Student: The target is a helix-turn-helix type 11 domain-containing protein from Flavobacteriaceae, with this sequence: MVLRKYINRIEQLDQLIRLESTGNPEECAKKLNISKRSLYSLIDELKKDFKCPIIYSRHKRSYIYTKEGTISGFHFKSKYKIKSK

The starting binder is a nanobody of 122 residues: QVQLQESGGGLVQAGGSLRLSCAVSGSTSGISSIDWYRQAPGKQRELVASLFTDGFTAYADSVKGRFTITRDNAKNTVYLQMNSLKPEDTAVYYCHARTRRPGIILSYDDYWGQGTQVTVSS

Computed backbone of the complex, before any changes:
Amino acid sequence: MVLRKYINRIEQLDQLIRLESTGNPEECAKKLNISKRSLYSLIDELKKDFKCPIIYSRHKRSYIYTKEGTISGFHFKSKYKIKSK
Amino acid sequence: QVQLQESGGGLVQAGGSLRLSCAVSGSTSGISSIDWYRQAPGKQRELVASLFTDGFTAYADSVKGRFTITRDNAKNTVYLQMNSLKPEDTAVYYCHARTRRPGIILSYDDYWGQGTQVTVSS
């Protein structure tokens, strides 16, 4: 499924960043099996839309988080709960 | 609920090897990754290795090349093979499951084992 693959990629990237083991952008893209352009777009979206405090650290040769935290996703909110039988 | 039970810890001399096991049971269909964390005395718990359901693995730089995380699907068990152990690897090692919350994208519950002690003597 297209959405599940995208979510899995975000999950993997998140863990690589937490481990400070992405490598440089080209290496990171290779680990995730995506293009470098797609990686830059993904990082940009995480920073802008999800407020992820991601920077690239030259010394660590990795993307890193500068603050502790978690990514909080989205869900459909119903105004009332429907229980199925 | 996911239940995790670690085993395989112990005392080993520097340069030696240990294999940790994490038996995984319960409602496993939502698991995103099985991870190993460690906590040395007086330090914060740190992520060491991750294994995703599609086989993707990731390691902390401090253990890369020495530790290998694997899975035996028939036994529902995840292993951490630890080679070339150093005194700095001394810690309690925790198995962790990151489990997706139904209906919420990128939201997780955390399940932890009780931990297993690894002590590396010089």
């Amino acid at each position: 499924m297209v959405l599940r693959k995208y979510i899995n990629r975000i999950e993997q990237l998140d863990q690589l960043i937490r481990l400070e083991s992405t490598g440089n952008p080209e290496e990171c893209a290779k680990k995730l099996n995506i293009s470098k352009r797609s990686l830059y777009s993904l990082i940009d979206e995480l920073k802008k839309d999800f407020k992820c405090p991601i920077i690239y650290s030259r010394h660590k040769r990795s993307y890193i988080y500068t603050k502790e935290g978690t990514i909080s996703g989205f869900h459909f909110k119903s105004k009332y709960k429907i229980k199925s039988k | 609920q996911v239940q995790l039970q670690e085993s395989g810890g112990g005392l080993v001399q520097a340069g030696g090897s240990l294999r940790l096991s994490c038996a995984v049971s319960g409602s496993t269909s939502g698991i995103s990754s099985i991870d190993w964390y460690r906590q040395a005395p007086g330090k914060q718990r740190e992520l060491v290795a991750s294994l995703f359901t599609d086989g993707f693995t990731a390691y902390a730089d401090s253990v890369k090349g020495r530790f290998t995380i694997t899975r035996d699907n028939a036994k529902n068990t995840v292993y951490l093979q630890m080679n070339s152990l150093k005194p700095e690897d001394t810690a309690v090692y925790y198995c962790h499951a990151r489990t997706r919350r139904p209906g919420i994208i990128l939201s997780y519950d955390d399940y932890w084992g009780q931990g297993t002690q690894v002590t590396v003597s010089s």

Where do the two meet?

Tutor: Mainly along a target helix that presents E11, Q12, D14, Q15, L16 and L19. The nanobody's first two binding loops, CDR1 and CDR2, offer it hydrogen bonds and the aromatic rings of F52 and F56. The third loop, CDR3, forms salt bridges to that helix and pairs its backbone with a target loop at G73 and F74. Numbering is sequential along each chain, with no antibody scheme applied. All the structures and binding effects here are computed, not measured. Each variant is made from, and compared with, the best design so far, called the template.

Student: What happens with Y59→E/R98→I/I104→L/Y108→H?

Tutor: It is a predicted loss. In the template, the binder's R98 forms a salt bridge with target D14, Y108 hydrogen-bonds to target E11, I104 rests against target H75, and the backbone of Y59 bonds to target S21. Isoleucine cannot keep a salt bridge, and histidine may not reach as far as tyrosine. The variant cannot be placed reliably on the target, however, and no single change can be blamed.

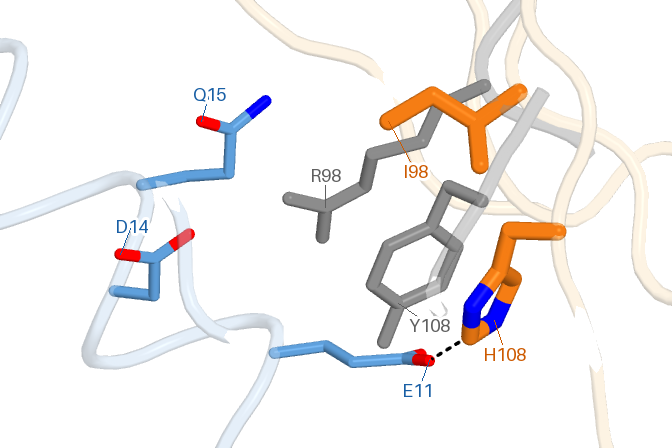
R98→I and Y108→H near target E11, D14 and Q15, with old side chains in gray, new ones in orange and target residues in blue. These views use one predicted model apiece and draw its polar contacts as dashes; a bond that most other predictions lack is treated as absent in the text.

Student: How about F56→V/R100→H/I104→M/Y108→R?

Tutor: That set is predicted to be severely damaging. It shrinks the CDR2 side chain covering target Q12, L16 and L32, and replaces the neighbor of target H75. It also removes R100, which bonds to target N8 and pairs its charge with target E11, and Y108, another partner of E11. Disturbing both loops may be too much, though there is no dependable model of the new contacts.

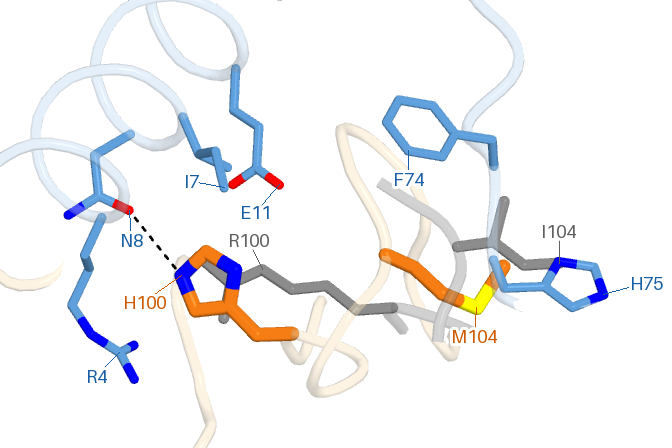
R100→H and I104→M with target R4, I7, N8, E11, F74 and H75.

Student: And F56→Y/I104→V/I105→L/L106→S?

Tutor: This gives a predicted loss, with the binding geometry left uncertain. The binder's L106 normally nestles among target I10, F50 and I71, a hydrophobic patch that a small, polar serine would cover poorly. That is a plausible cause, but the two preceding CDR3 residues change shape at the same time, and the ring at 56 gains a hydroxyl.

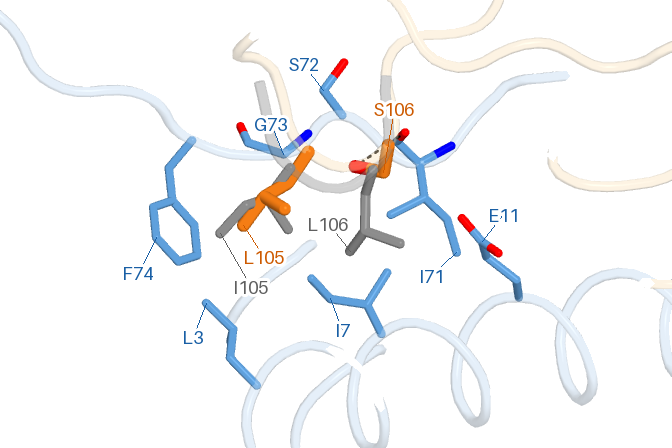
L106→S and I105→L with target L3, I7, E11 and the stretch from I71 to F74.

Student: What does S50→N/F52→Y/Y59→L/I104→T do?

Tutor: It brings a large predicted loss. In the template's CDR2, S50 hydrogen-bonds to target Q15 and F52 lies over target E11, Q12 and Q15. Both side chains grow, which could crowd the helix. The changes beside target S21 and H75 may also matter, and without a trustworthy complex the crowding remains a guess.

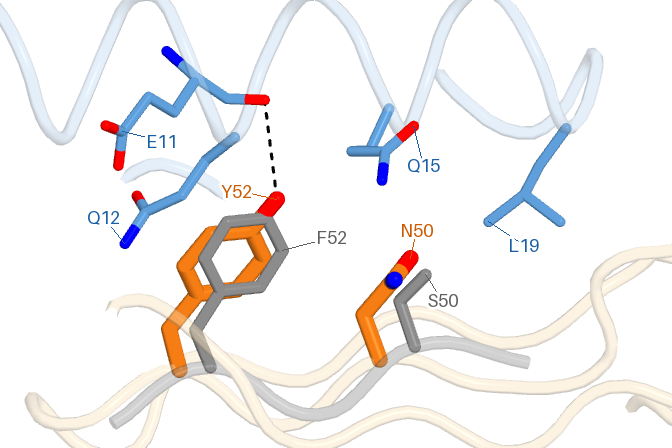
F52→Y and S50→N beside target E11, Q12, Q15 and L19.

Student: What about F56→E on its own?

Tutor: It is predicted to be highly damaging, and no convincing arrangement of the pair emerges. The binder's phenylalanine sits against target Q12, L16 and L32, a largely nonpolar surface. Glutamate probably fails twice over: it takes away the broad hydrophobic ring, and it brings a charge that is costly to bury against leucines.

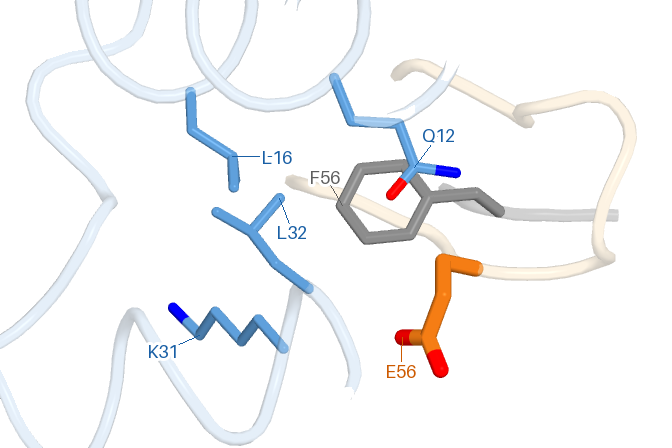
F56→E among target Q12, L16, K31 and L32.

Student: How does A58→R fare?

Tutor: The predicted loss is large. This CDR2 alanine touches target L16 with only a methyl group, which suggests that the binder's backbone runs close to the helix. A long, charged arginine likely has no room there, although its actual position cannot be established.

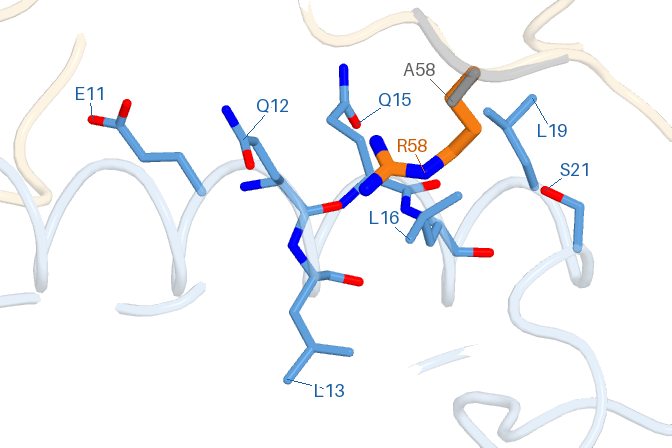
A58→R, with the variant laid onto the template's pose, near target Q12, Q15, L16, L19 and S21.

Student: And F52→Y by itself?

Tutor: That is predicted to be strongly damaging. Tyrosine adds just a hydroxyl to the ring lying across target E11, Q12 and Q15, yet the binder no longer settles into a credible position. The ring's tip may be enclosed, with neither space nor a partner for a polar group. This change could be enough to explain the loss in the earlier variant that contains it.

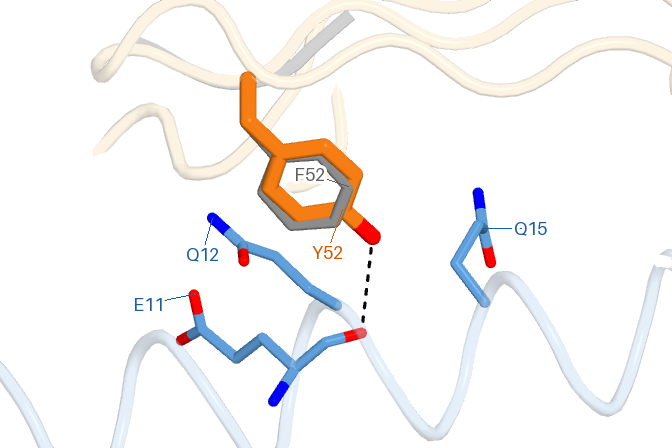
F52→Y next to target E11, Q12 and Q15.

Student: What does I105→L do alone?

Tutor: It is predicted to be tolerated, with no real difference, so the template stays. The CDR3 isoleucine contacts target I7 and F74 and makes backbone hydrogen bonds with target G73 and F74. Leucine keeps both kinds of contact with F74 and gives up the others. A similar hydrophobic side chain seems sufficient, which points to the other changes in the earlier variant containing I105→L.

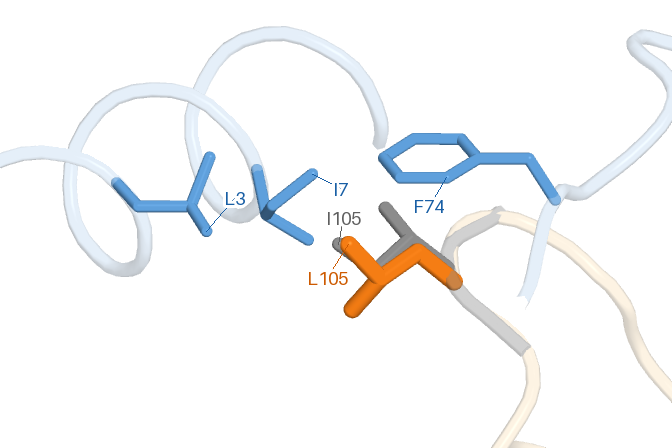
I105→L with target L3, I7 and F74.

Student: What about G103→S?

Tutor: The prediction is essentially unchanged, and the change is not kept. This CDR3 position only grazes target F74 and H75, whether as glycine or as serine. A small side chain at the rim apparently has little to add or disturb.

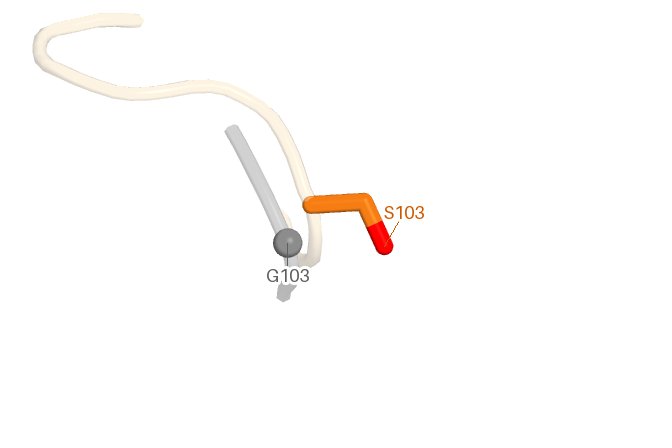
G103→S, with no target residue close enough to be drawn.

Student: How does S33→Y/D35→N/A58→G/S107→V turn out?

Tutor: It is a predicted gain and becomes the template. In CDR1, S33 hardly reaches target Q15, whereas tyrosine lies against both E11 and Q15. N35 keeps the hydrogen bond to target Q15 without aspartate's charge. G58 has only slight contact with target L16 and L19, while V107 leans on target G73, where serine has no steady partner. The binder's S50 also fits more closely against target Q15.

There are costs: R98 loses its salt bridge to target D14, I105 its backbone bond to target G73, and L106 its contact with target I71. The added packing may outweigh them, but this variant alone cannot divide the credit.

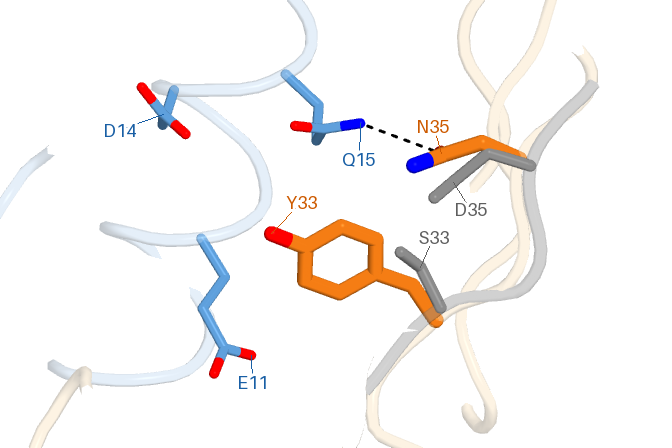
S33→Y and D35→N beside target E11, D14 and Q15.

Student: From that template, what does S32→N/F52→Y/F56→T/V107→H give?

Tutor: A large predicted loss, with no reliable picture of the complex. The binder's S32 hydrogen-bonds to target E11 and V107 touches target G73, and both are replaced by larger residues. The set also alters both CDR2 rings on the target helix. F52→Y is a natural suspect given its effect alone, and threonine at 56 would cover much less of target L16 and L32.

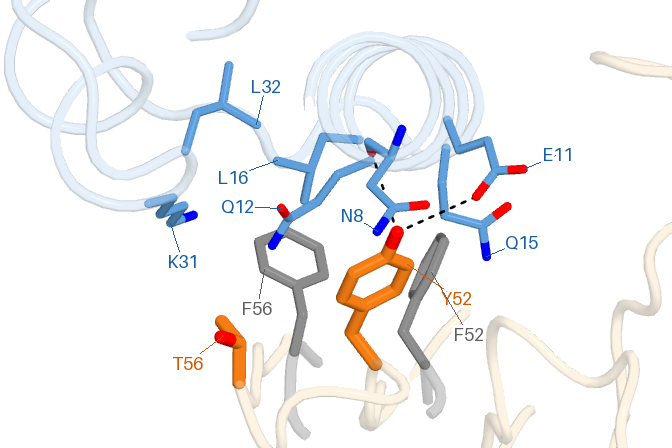
F52→Y and F56→T with target N8, E11, Q12, Q15, L16, K31 and L32.

Student: And N35→F?

Tutor: This change is predicted to be very damaging. The binder's asparagine hydrogen-bonds to target Q15, as aspartate does in the starting design. Phenylalanine cannot make that bond, and its bulk probably intrudes where binder Y33, S50 and F52 already surround the glutamine. Where the new ring would sit is unresolved.

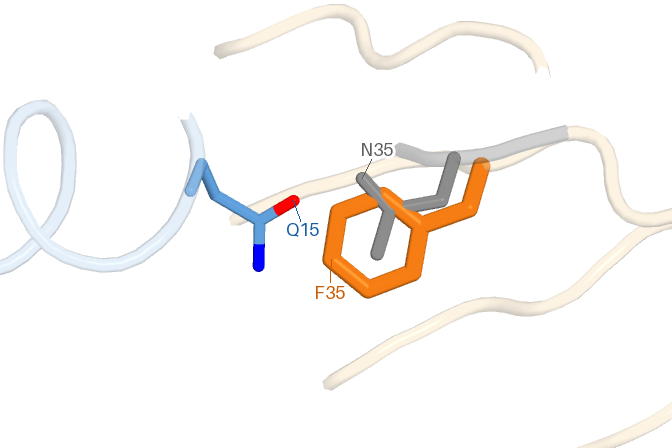
N35→F next to target Q15.

Student: What happens with I104→G?

Tutor: It is predicted to be advantageous and is carried forward as the new template. Isoleucine rests on target H75, while glycine merely brushes F74 and H75. In exchange, the binder's V107 gains contact with target F74. Glycine allows backbone angles that a branched residue resists, so it may let CDR3 settle better along the target loop. A side chain can touch the target and still be dispensable.

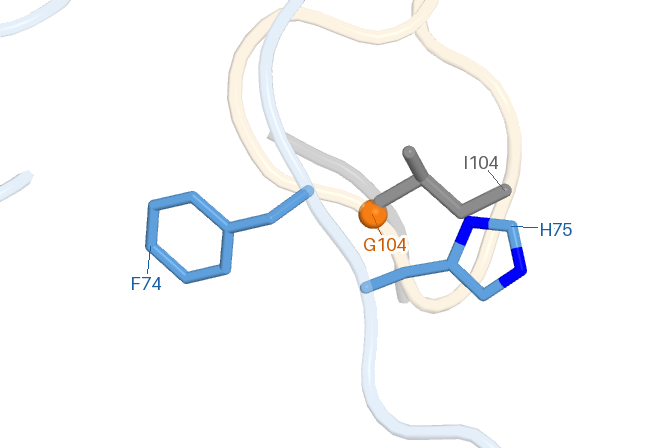
I104→G near target F74 and H75.

Student: How about G58→N?

Tutor: That brings a large predicted loss, and the binder's placement becomes uncertain. Glycine here just skims target L16 and L19, so asparagine would presumably push a polar amide into a narrow, hydrophobic gap. With alanine and glycine accommodated, and arginine and asparagine both costly, limited space is the simplest reading.

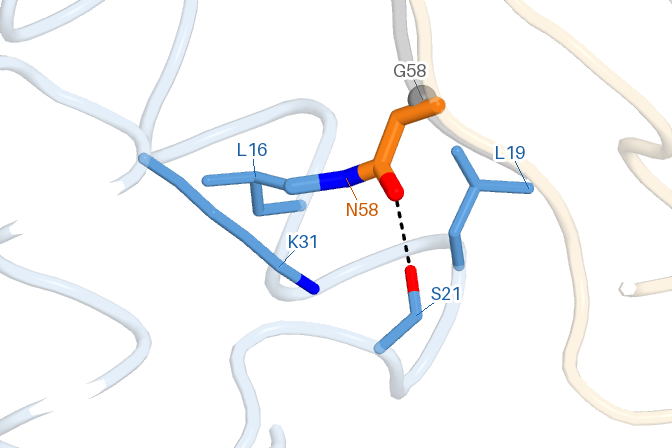
G58→N with target L16, L19, S21 and K31.

Student: What does F52→L do?

Tutor: It is predicted to be damaging. Leucine still meets target E11, Q12 and Q15, so the list of partners does not explain the loss. A flat ring may cover those side chains more fully than a branched group can. Together with the larger loss for tyrosine, this suggests a site closely matched to phenylalanine.

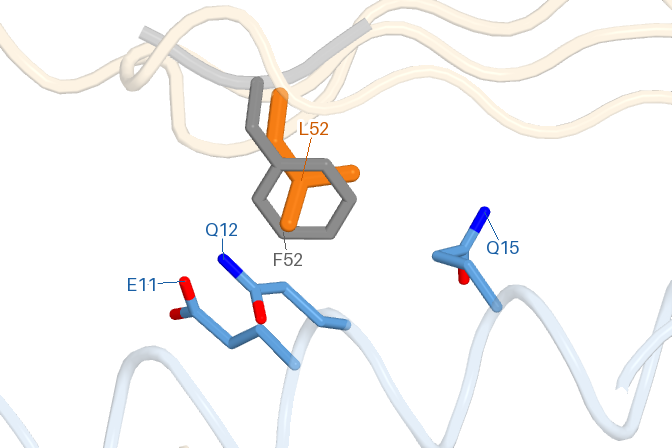
F52→L beside target E11, Q12 and Q15.

Student: And Y59→T?

Tutor: It is predicted to be tolerated, about level with the template, which stays. This CDR2 residue bonds to target S21 through its backbone, and threonine does the same, which is probably why the side chain matters little. The binder's D61 gains a backbone bond with target L19, and its K64 is no longer close to the like charge of target K31, but these shifts bring no clear net benefit.

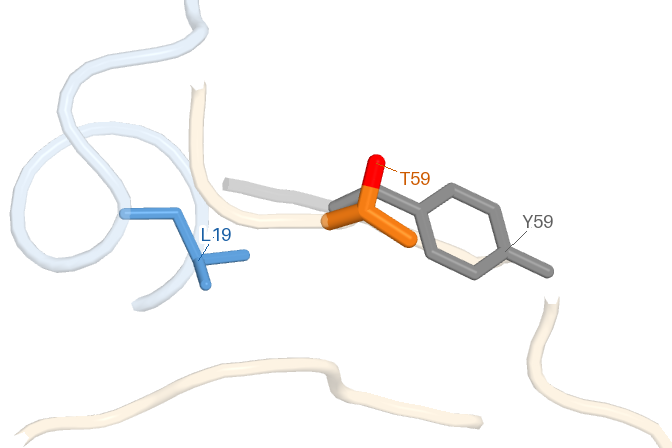
Y59→T near target L19.

Student: What about Y33→S, returning to the starting residue?

Tutor: The reversal is a predicted loss. Serine gives up tyrosine's contact with target E11 and scarcely reaches Q15. The binder's S50 also loses its close fit against target Q15, and framework L47 its contact with target R18. The salt bridge from binder R98 to target D14 returns, but does not make up the difference. This isolates Y33 as a contributor in the current template, likely through its cover of the helix.

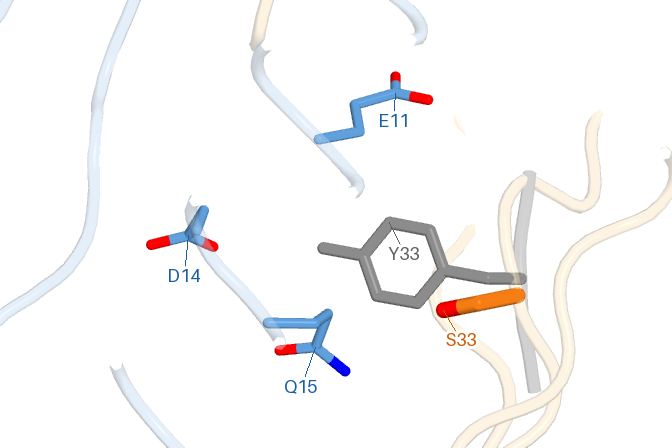
Y33→S with target E11, D14 and Q15.

Student: How does F56→T fare alone?

Tutor: The predicted loss is large. Phenylalanine spans target Q12, L16 and L32, while threonine makes only glancing contact with Q12 and K31 and leaves the leucines behind. Binder Y33 also slips off target E11 and S50 loosens against target Q15, although binder L47 now reaches Q15. Since uncharged threonine is costly just as glutamate is, the missing hydrophobic ring is the likely common cause.

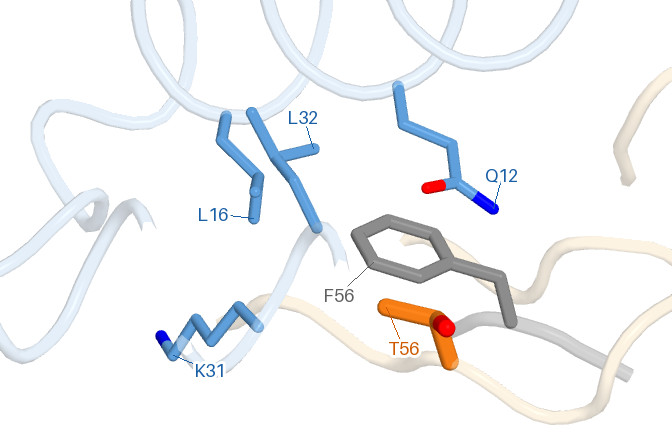
F56→T among target Q12, L16, K31 and L32.

Student: Which design is best overall?

Tutor: The one carrying S33→Y/D35→N/A58→G/I104→G/S107→V. It shows a large predicted gain over the start, with moderate confidence in the modelled interface. Its sequence is: QVQLQESGGGLVQAGGSLRLSCAVSGSTSGISYINWYRQAPGKQRELVASLFTDGFTGYADSVKGRFTITRDNAKNTVYLQMNSLKPEDTAVYYCHARTRRPGGILVYDDYWGQGTQVTVSS

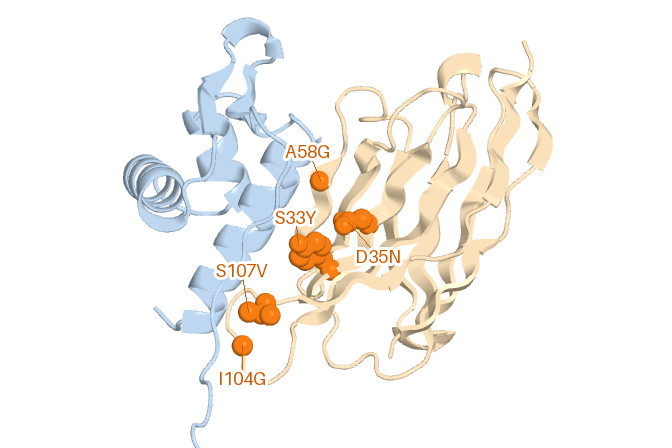
The whole final complex, with the target in pale blue, the binder in pale orange and the side chains that differ from the start as orange spheres.

Student: So what does this target want from a binder?

Tutor: The predictions favor aromatic cover for its helix: binder Y33 and F52 over target E11 and Q15, and binder F56 against target L16 and L32. Around these rings, the best design keeps compact hydrogen-bonding residues, with S32 serving target E11, N35 and S50 serving Q15, and D54 serving Q12. Binder R100 and Y108 also engage target E11, though neither is tested alone.

Along the target loop at G73 and F74, the favored CDR3 has glycine at 104, followed by hydrophobic residues at 105 to 107 that supply backbone pairing and packing. Leucine serves about as well as isoleucine at 105, while the preferences at 106 and 107 rest on combined changes. Binder positions 59 and 103 show some freedom.

The predictions argue against residues as large as asparagine at binder position 58, a bulky ring at 35, serine at 33, tyrosine or leucine at 52, and a small polar or charged residue at 56. Overall, they favor a snug fit, with rings where the helix offers a surface and very small residues where it comes close.